Antibody replacements against a Thermoproteaceae thioredoxin domain protein

A phenylalanine on a helix is the most distinctive residue of this site on the target, a thioredoxin domain protein from Thermoproteaceae. The starting binder, an antibody Fv, gathers its light chain around that ring, while its heavy chain reaches a neighboring loop, strands and a second helix. All structures and binding effects described here are computed, not measured.

Target sequence: MKYPVGYVLNSVEELGEAVKSCRAAFVMFFGRTCPYCRAFDPIFRHVGAKYADLANFVKAEVERFAFTASALGVMGTPTTFAFVDGEPAEALPGFAIAPVFEQFVQRNLRSARCG

Starting design: VH: QVQLVQSGAEVKKPGSSVKVSCKASGYSIKKYATHWVRQAPGQGLEWIGYINLLIGSTEYNQKFKDKATITADESTNTAYMELSSLRSEDTAVYYCARYSLKLSYWGQGTLVTVSS VL: DIQMTQSPSTLSASVGDRVTITCSASSSIEDVHWYQQKPGKAPKLLIYTTSNLQSGVPARFSGSGSGTEFTLTISSLQPDDFATYYCHQGNIRSWTFGQGTKVEVK

The predicted pose of the binder on its target:
């Protein structure tokens, strides 16, 4: 199932489906009251739109995904995880400008095995 | 297949330390957090803390902050938990566990007995 | 820290009984997870995120709840279900287990 860029996940089942790609998936953990998340969101969406055919770009509210965020070792927001072949591959803690986030996306797309 | 194999049972004297190992196979320990949980005889489960090499984070339950030290060695695919200044109430089975999005794999447990 | 209190601590039941275990949180939480543990073995995840059955878990197990009150239900107890059950909550930096509920033969 394909998710629109910036889709806010509603359940752990949706998270599992979003990361089961033969390609990469990018999951941004964000908080309800998070200024850096608000600043990063347009960058996440802009870069995500460029690669939307190759990966899912989805968001998870840390207050609703508290167990998952804790289990993944999320220490603050925003934090973006790259998943490759359904497994965590890299994490990008904090705000990133568009060139930095795009490089993060590109190197993890090169790691995808679905070819 | 994912497996977590822990080191063998230990008998220790009060005041000493112990280091329990948790060797992962079927995946890289860099990719997933490794959690530690203990269970004293006849008691429930207590979370000790975790390490996640992907983010570079380590967190502890406040109760165990001065008791436990969690480390990992990516080259041997092994996580470690060291307990210091052992007391009789530290007698327990200690488990390591891997968390993913929804499923945990658990080691077989390591009994640490602290007695004079 | 959030405290998790299970009720009852021990429950005597017969095969075929409907069993309900309650887990109360000291403050509002999003979700709980339920584990089954048999003597000498590591805990086994049954239900994640309040109501979702783990793969391979029989449909007689179900979970529900929200806020501070959560339940695990076994609709028709089977011989394999005599075990100790734990609820578990996790937030960033803190995981807490309930004290356990032992389900034993009546």

Numbering runs sequentially along each chain. Each variant is made from, and compared with, the working design, meaning the best one so far.

Is predicted binding gained or reduced with light H33->V? Neither; it is about the same. Histidine and valine at this CDR-L1 position both rest against the target's phenylalanine, F67, so a small nonpolar side chain seems to serve as well as a ring. The working design keeps histidine.

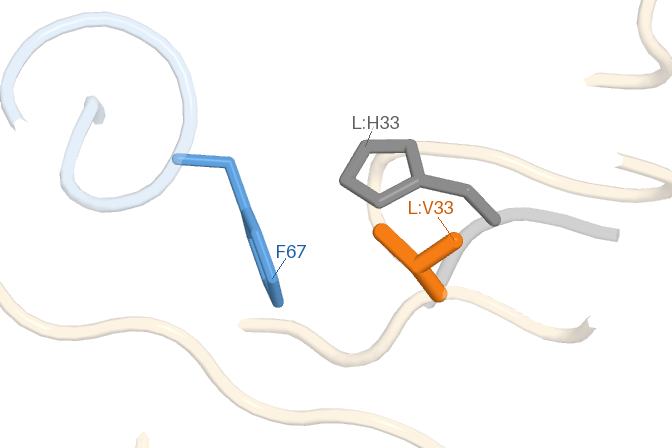
Light H33->V beside target F67, with the old side chain gray, the new one orange and target residues blue. Here and below, any dashes link polar atoms that lie close in one sampled model; the text goes by what most predictions agree on, which may be fewer bonds.

Should the light Y48->W variant be expected to bind worse than the working design? Yes, worse. This framework tyrosine only grazes target E13, and tryptophan grazes target V12 instead, while light N52 loses its hydrogen bond to E13. The larger ring may disturb this edge without gaining useful packing. Tyrosine stays.

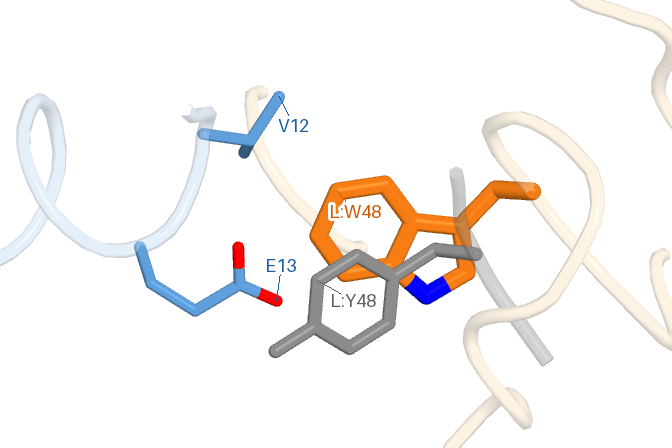
Light Y48->W with target V12 and E13.

Does heavy I55->P / light E30->R leave modelled binding intact? No, it impairs it. In CDR-H2, proline keeps isoleucine's contacts with target G73 and F81 but loses A91. In CDR-L1, arginine forms a salt bridge with target E61 but brings positive charge close to target R32 and R64. Repulsion or a constrained loop could be responsible, and neither replacement is kept.

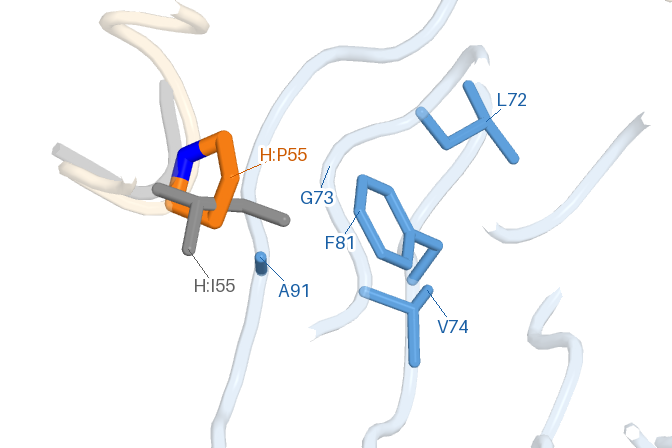
Heavy I55->P with target G73, F81 and A91.

Is binding predicted to rise or fall with heavy N52->L / L54->F? It falls sharply. In CDR-H2, N52 normally hydrogen-bonds to the backbone of target L72, and L54 lies against target F81, P88, A89 and E90. The variant cannot be placed on the target with confidence, so there are no new contacts to explain the loss. Both are dropped.

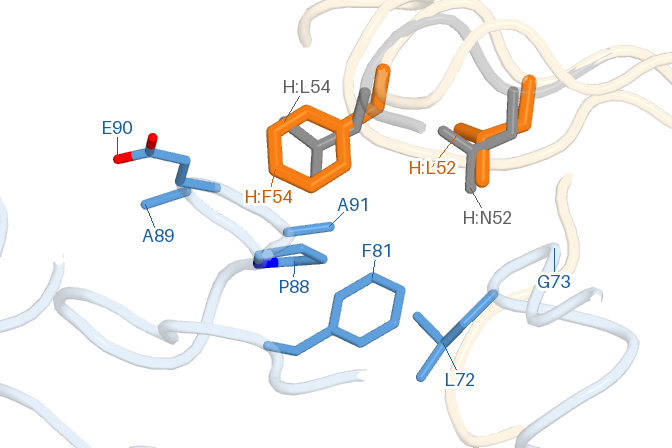
Heavy N52->L / L54->F with target L72, F81 and P88 to A91.

In choosing what to keep, should we expect heavy N52->M / S57->N to bind worse? No, it should bind better. Methionine trades the hydrogen bond to target L72 for packing against L72, G73 and F81. Asparagine, also in CDR-H2, retains serine's hydrogen bond to the target G73 backbone and its contact with M75. A flexible nonpolar chain plausibly suits this greasy patch, although the replacements are not tested apart. Both enter the working design, even though the light chain loses contacts with target V12 and E13.

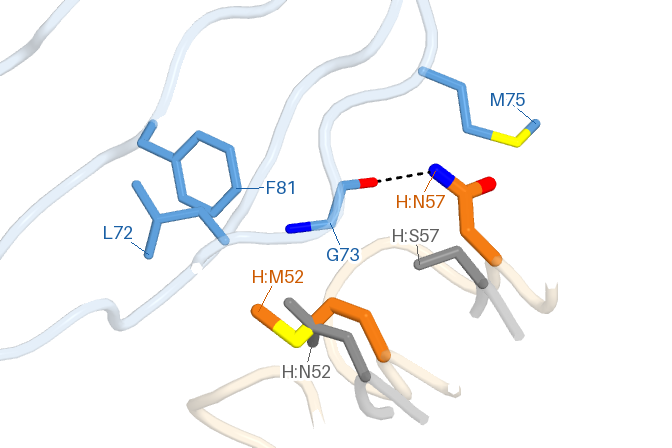
Heavy N52->M / S57->N with target L72, G73, M75 and F81.

Does predicted binding hold up under heavy I55->T / L101->F / S104->A? Yes, and it improves. Threonine gives up isoleucine's contacts with target A91 and P93, keeps F81 and adds a hydrogen bond to the G73 backbone. In CDR-H3, L101 touches only target L15 in the working design, whereas phenylalanine reaches L15, V19, T68 and F83. Position 104 has no lasting contact either way. Fuller hydrophobic packing and the new bond are both plausible causes, and all three replacements are carried forward.

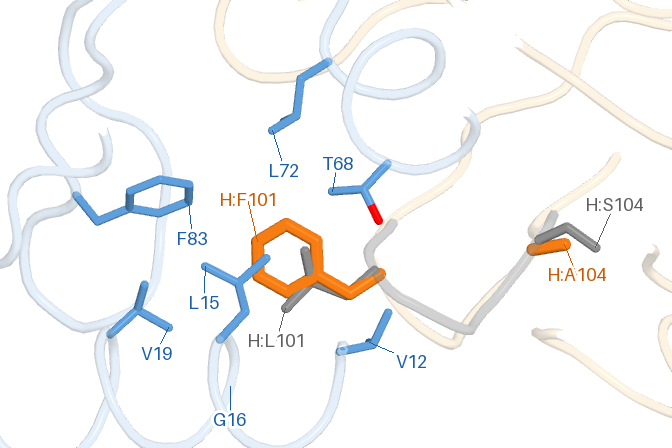
Heavy L101->F / S104->A with target L15, V19, T68 and F83.

Is modelled binding gained or reduced with heavy F101->N / light E30->I / light N91->D? Reduced. Asparagine touches target V12 and T68 but abandons L15, V19 and F83, a mostly nonpolar surface that probably suits a small amide poorly. Isoleucine keeps target R64 and loses E63. In CDR-L3, aspartate gains a backbone hydrogen bond to target S70, while light W95 loses its own bond to that serine. The blame cannot be apportioned, and none is kept.

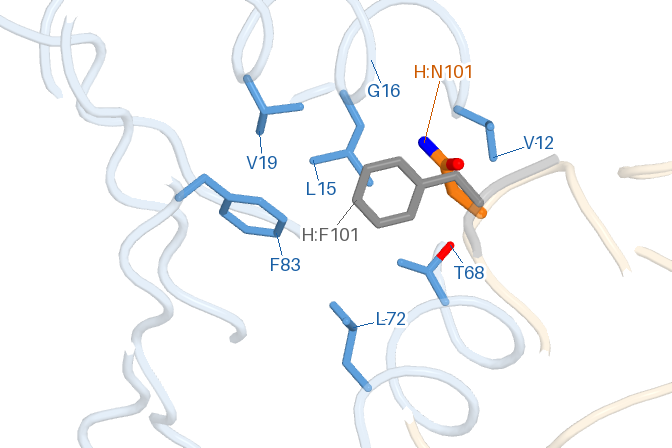
Heavy F101->N with target V12, L15, V19, T68 and F83.

Should heavy T55->S / N57->H / F101->V be expected to bind worse than the working design? Yes, far worse. Serine merely brushes target G73 and A91, and histidine retains only M75, so neither position now hydrogen-bonds to the G73 backbone. Valine touches target V12 instead of the patch that phenylalanine covers. Weakening two anchoring regions at once may explain the size of the drop. The working design stands.

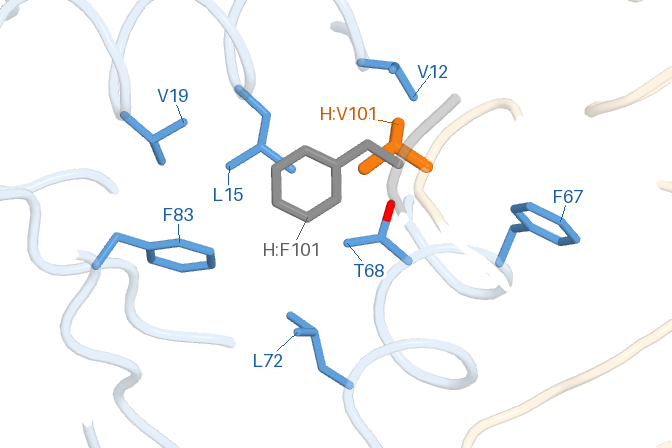
Heavy F101->V with target V12, L15, V19, T68 and F83.

Does heavy L54->Y / Y99->D leave predicted binding intact? No, it impairs it severely. In the working design, L54 lies along target P88 to E90, and Y99 of CDR-H3 meets target F67. No reliable pose emerges for the variant. Crowding at 54 or a charge beside the target's ring could be at fault, but these are guesses. Both are discarded.

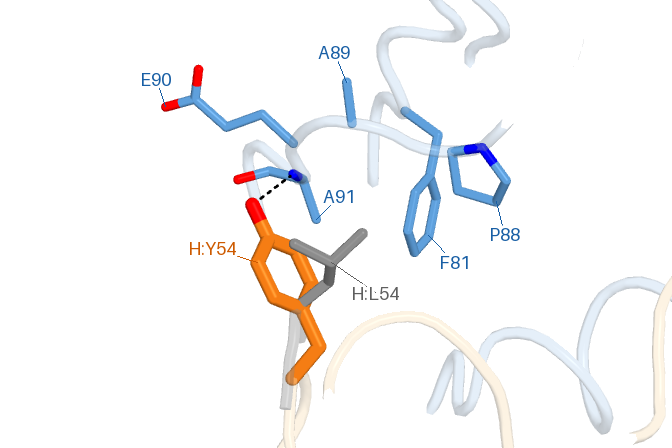
Heavy L54->Y with target F81 and P88 to A91.

Does heavy L103->S raise or lower predicted binding? It raises it. Neither residue at this CDR-H3 position makes lasting contact with the target. Elsewhere, target E87 exchanges its salt bridge with heavy K31 for a hydrogen bond with heavy Y32. The contacts do not clearly explain the gain, which may come indirectly through the shape of the loop. Serine joins the working design.

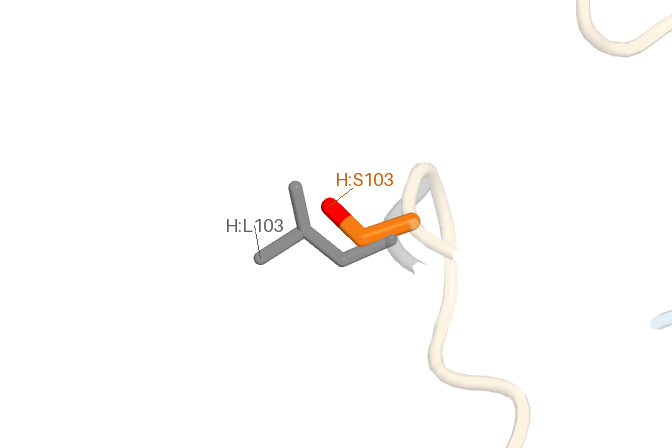
Heavy L103->S, with no target residue near enough to be drawn.

Would we expect the heavy L54->R / light E30->Y / light T49->M variant to bind worse? Yes, much worse. Arginine hydrogen-bonds to the target A89 backbone and touches E90 but leaves P88. Tyrosine lies against target R32, E63 and R64, without glutamate's salt bridge to R32. In CDR-L2, methionine settles on target V12, which threonine hardly reaches, while heavy K102 loses that contact. The new contacts apparently fail to repay the lost ones, and nothing is kept.

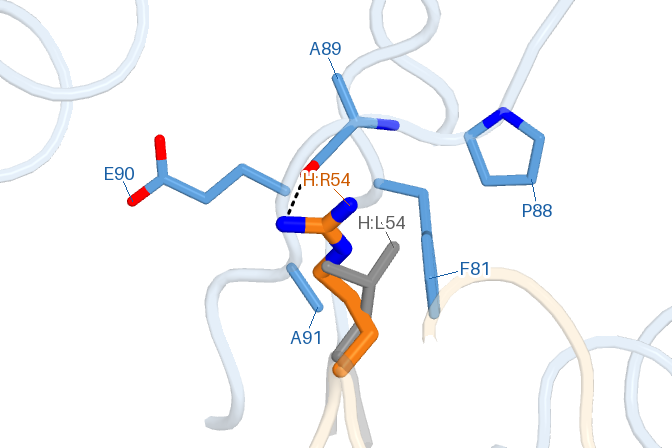
Heavy L54->R with target P88, A89 and E90.

Does modelled binding survive heavy K102->G / light D31->Y unharmed? No, it weakens. Glycine removes the lysine's packing on target V12 and may loosen CDR-H3. In CDR-L1, aspartate skims target R64 and F67, and tyrosine skims only R64, so its bulk buys little. Target E87 also switches back from heavy Y32 to K31. The working design is unchanged.

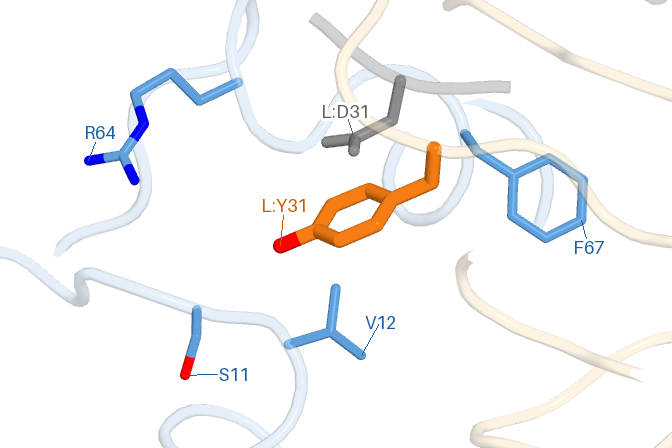
Light D31->Y with target V12, R64 and F67.

Is predicted binding gained or reduced with heavy L54->V / light T49->S? Reduced. Valine meets target F81, E90 and A91 in place of leucine's P88 and A89, and heavy Y32 again loses its bond to target E87. Serine, like threonine, scarcely reaches target V12. The larger change in contacts is at 54, suggesting that leucine's shape fits these strands better, though the pair is not separated. Both are dropped.

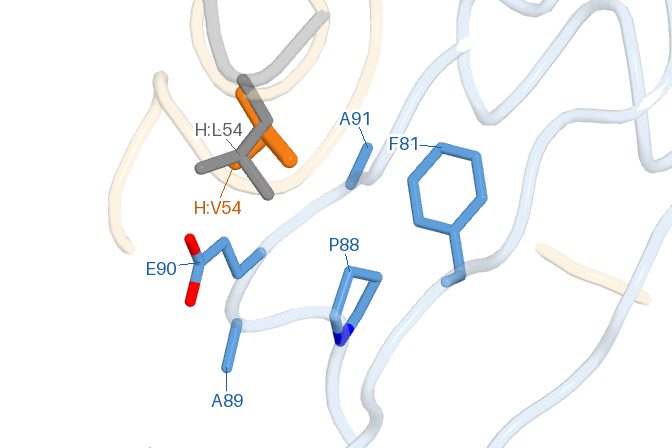
Heavy L54->V with target F81 and P88 to A91.

Should light N91->S be expected to bind worse than the working design? No, about the same. Asparagine lightly touches target A66 and S70, and the serine variant makes a backbone hydrogen bond to S70. That bond brings no clear benefit, and the side chain here seems to matter little. Asparagine remains.

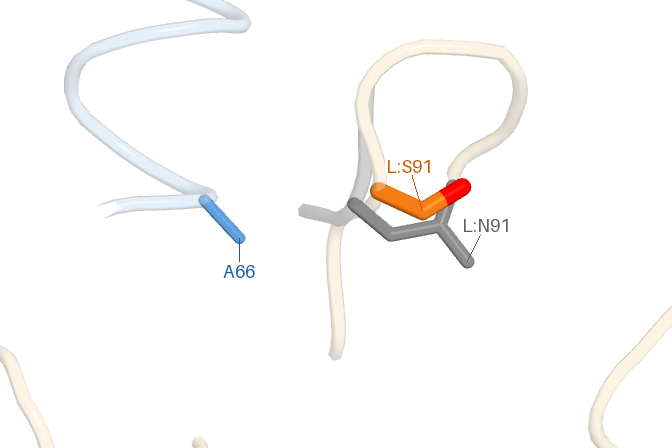
Light N91->S beside target A66.

Does heavy M52->I / T55->Y leave predicted binding intact? No, it impairs it. Isoleucine keeps target L72 but loses methionine's reach to G73 and F81. Tyrosine hydrogen-bonds to the backbone of target G73 and V74 and packs against F81 and A91. Meanwhile heavy L54 leaves target P88, heavy Y32 loses target E87 and light H88 loses target F67. Local gains seem to come at the expense of the wider fit, so neither is kept.

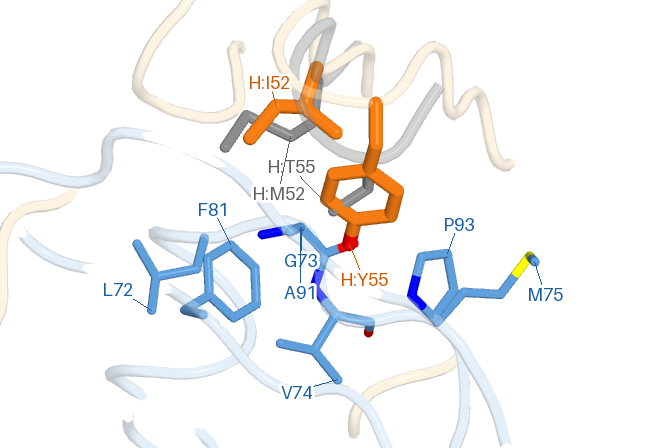
Heavy M52->I / T55->Y with target L72, G73, V74, F81 and A91.

Is modelled binding gained or reduced with heavy T55->P / F101->N / light G90->D? Greatly reduced, and the pose shifts. Proline, which cannot donate a hydrogen bond, leaves target G73 and F81 for A39. Asparagine leaves the patch around target L15 and F83 for G31 and E63. In CDR-L3, G90 normally bonds backbone to backbone with target F67, whereas aspartate bonds to target T33. Disturbing three anchors together probably dislodges the antibody. All are discarded.

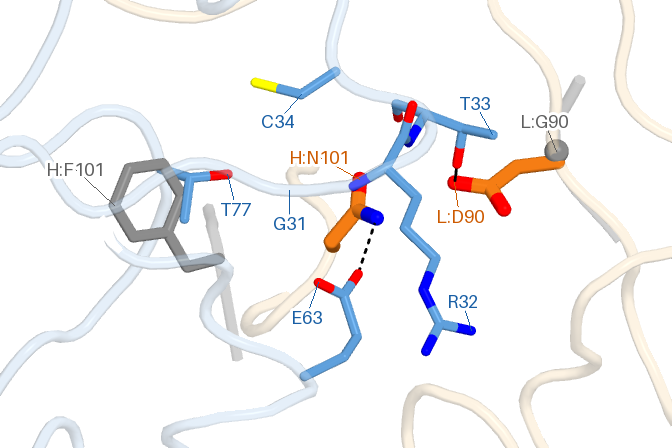
Heavy F101->N / light G90->D, with the old binder laid onto the new pose near target G31, T33 and E63.

Should we expect the heavy H35->V / light Q89->S variant to bind worse? Yes, worse. In CDR-H1, histidine hydrogen-bonds to the target S70 backbone, which valine's side chain cannot do. In CDR-L3, serine loses glutamine's faint contact with target F67, and neighboring light H88 also comes off that ring. A looser hold on this helix is the likely cause, and neither is adopted.

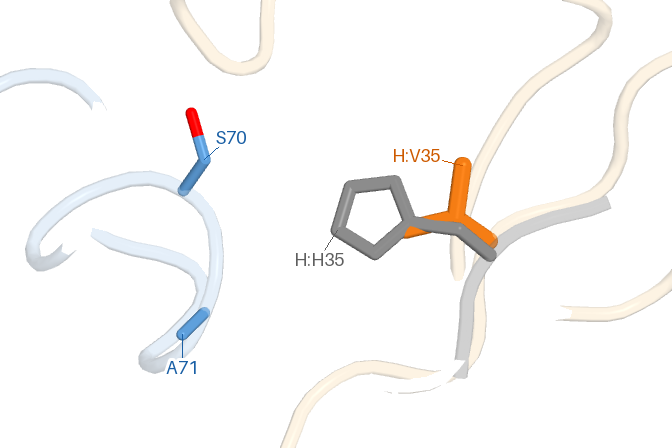
Heavy H35->V with target S70 and A71.

The best design overall carries heavy N52->M / I55->T / S57->N / L101->F / L103->S / S104->A and the original light chain. It is predicted to bind far better than the start, with a confidently modelled interface.

Final design: VH: QVQLVQSGAEVKKPGSSVKVSCKASGYSIKKYATHWVRQAPGQGLEWIGYIMLLTGNTEYNQKFKDKATITADESTNTAYMELSSLRSEDTAVYYCARYSFKSAYWGQGTLVTVSS VL: DIQMTQSPSTLSASVGDRVTITCSASSSIEDVHWYQQKPGKAPKLLIYTTSNLQSGVPARFSGSGSGTEFTLTISSLQPDDFATYYCHQGNIRSWTFGQGTKVEVK

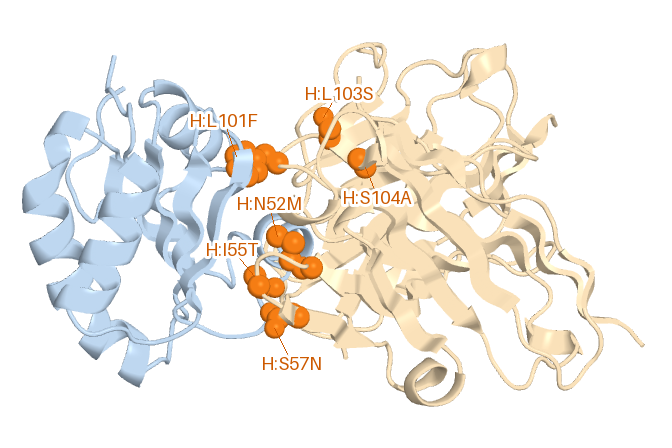
The final complex, with the target pale blue, the binder pale orange and side chains that differ from the start as orange spheres.

The predictions favor a binder that combines nonpolar packing with hydrogen bonds to the target's backbone. Target F67 is held by light H33, H88 and G90, with valine tolerated at 33, and target S70 takes hydrogen bonds from heavy H35 and light W95. The patch around target L15, T68 and F83 appears to want a large hydrophobic residue, phenylalanine, at heavy 101. Around target L72, G73 and F81, the favored set is flexible methionine at heavy 52 with hydrogen-bonding threonine and asparagine at 55 and 57. Leucine at heavy 54 covers target P88 and A89, glutamate at light 30 complements target R32, and serine is preferred to leucine at heavy 103 despite making no lasting contact.

The predictions argue against small side chains at heavy 101, proline at heavy 55, tryptophan at light 48, and giving up heavy L54 or light E30. Most of these preferences come from combined replacements, so they describe favorable sets more firmly than individual residues.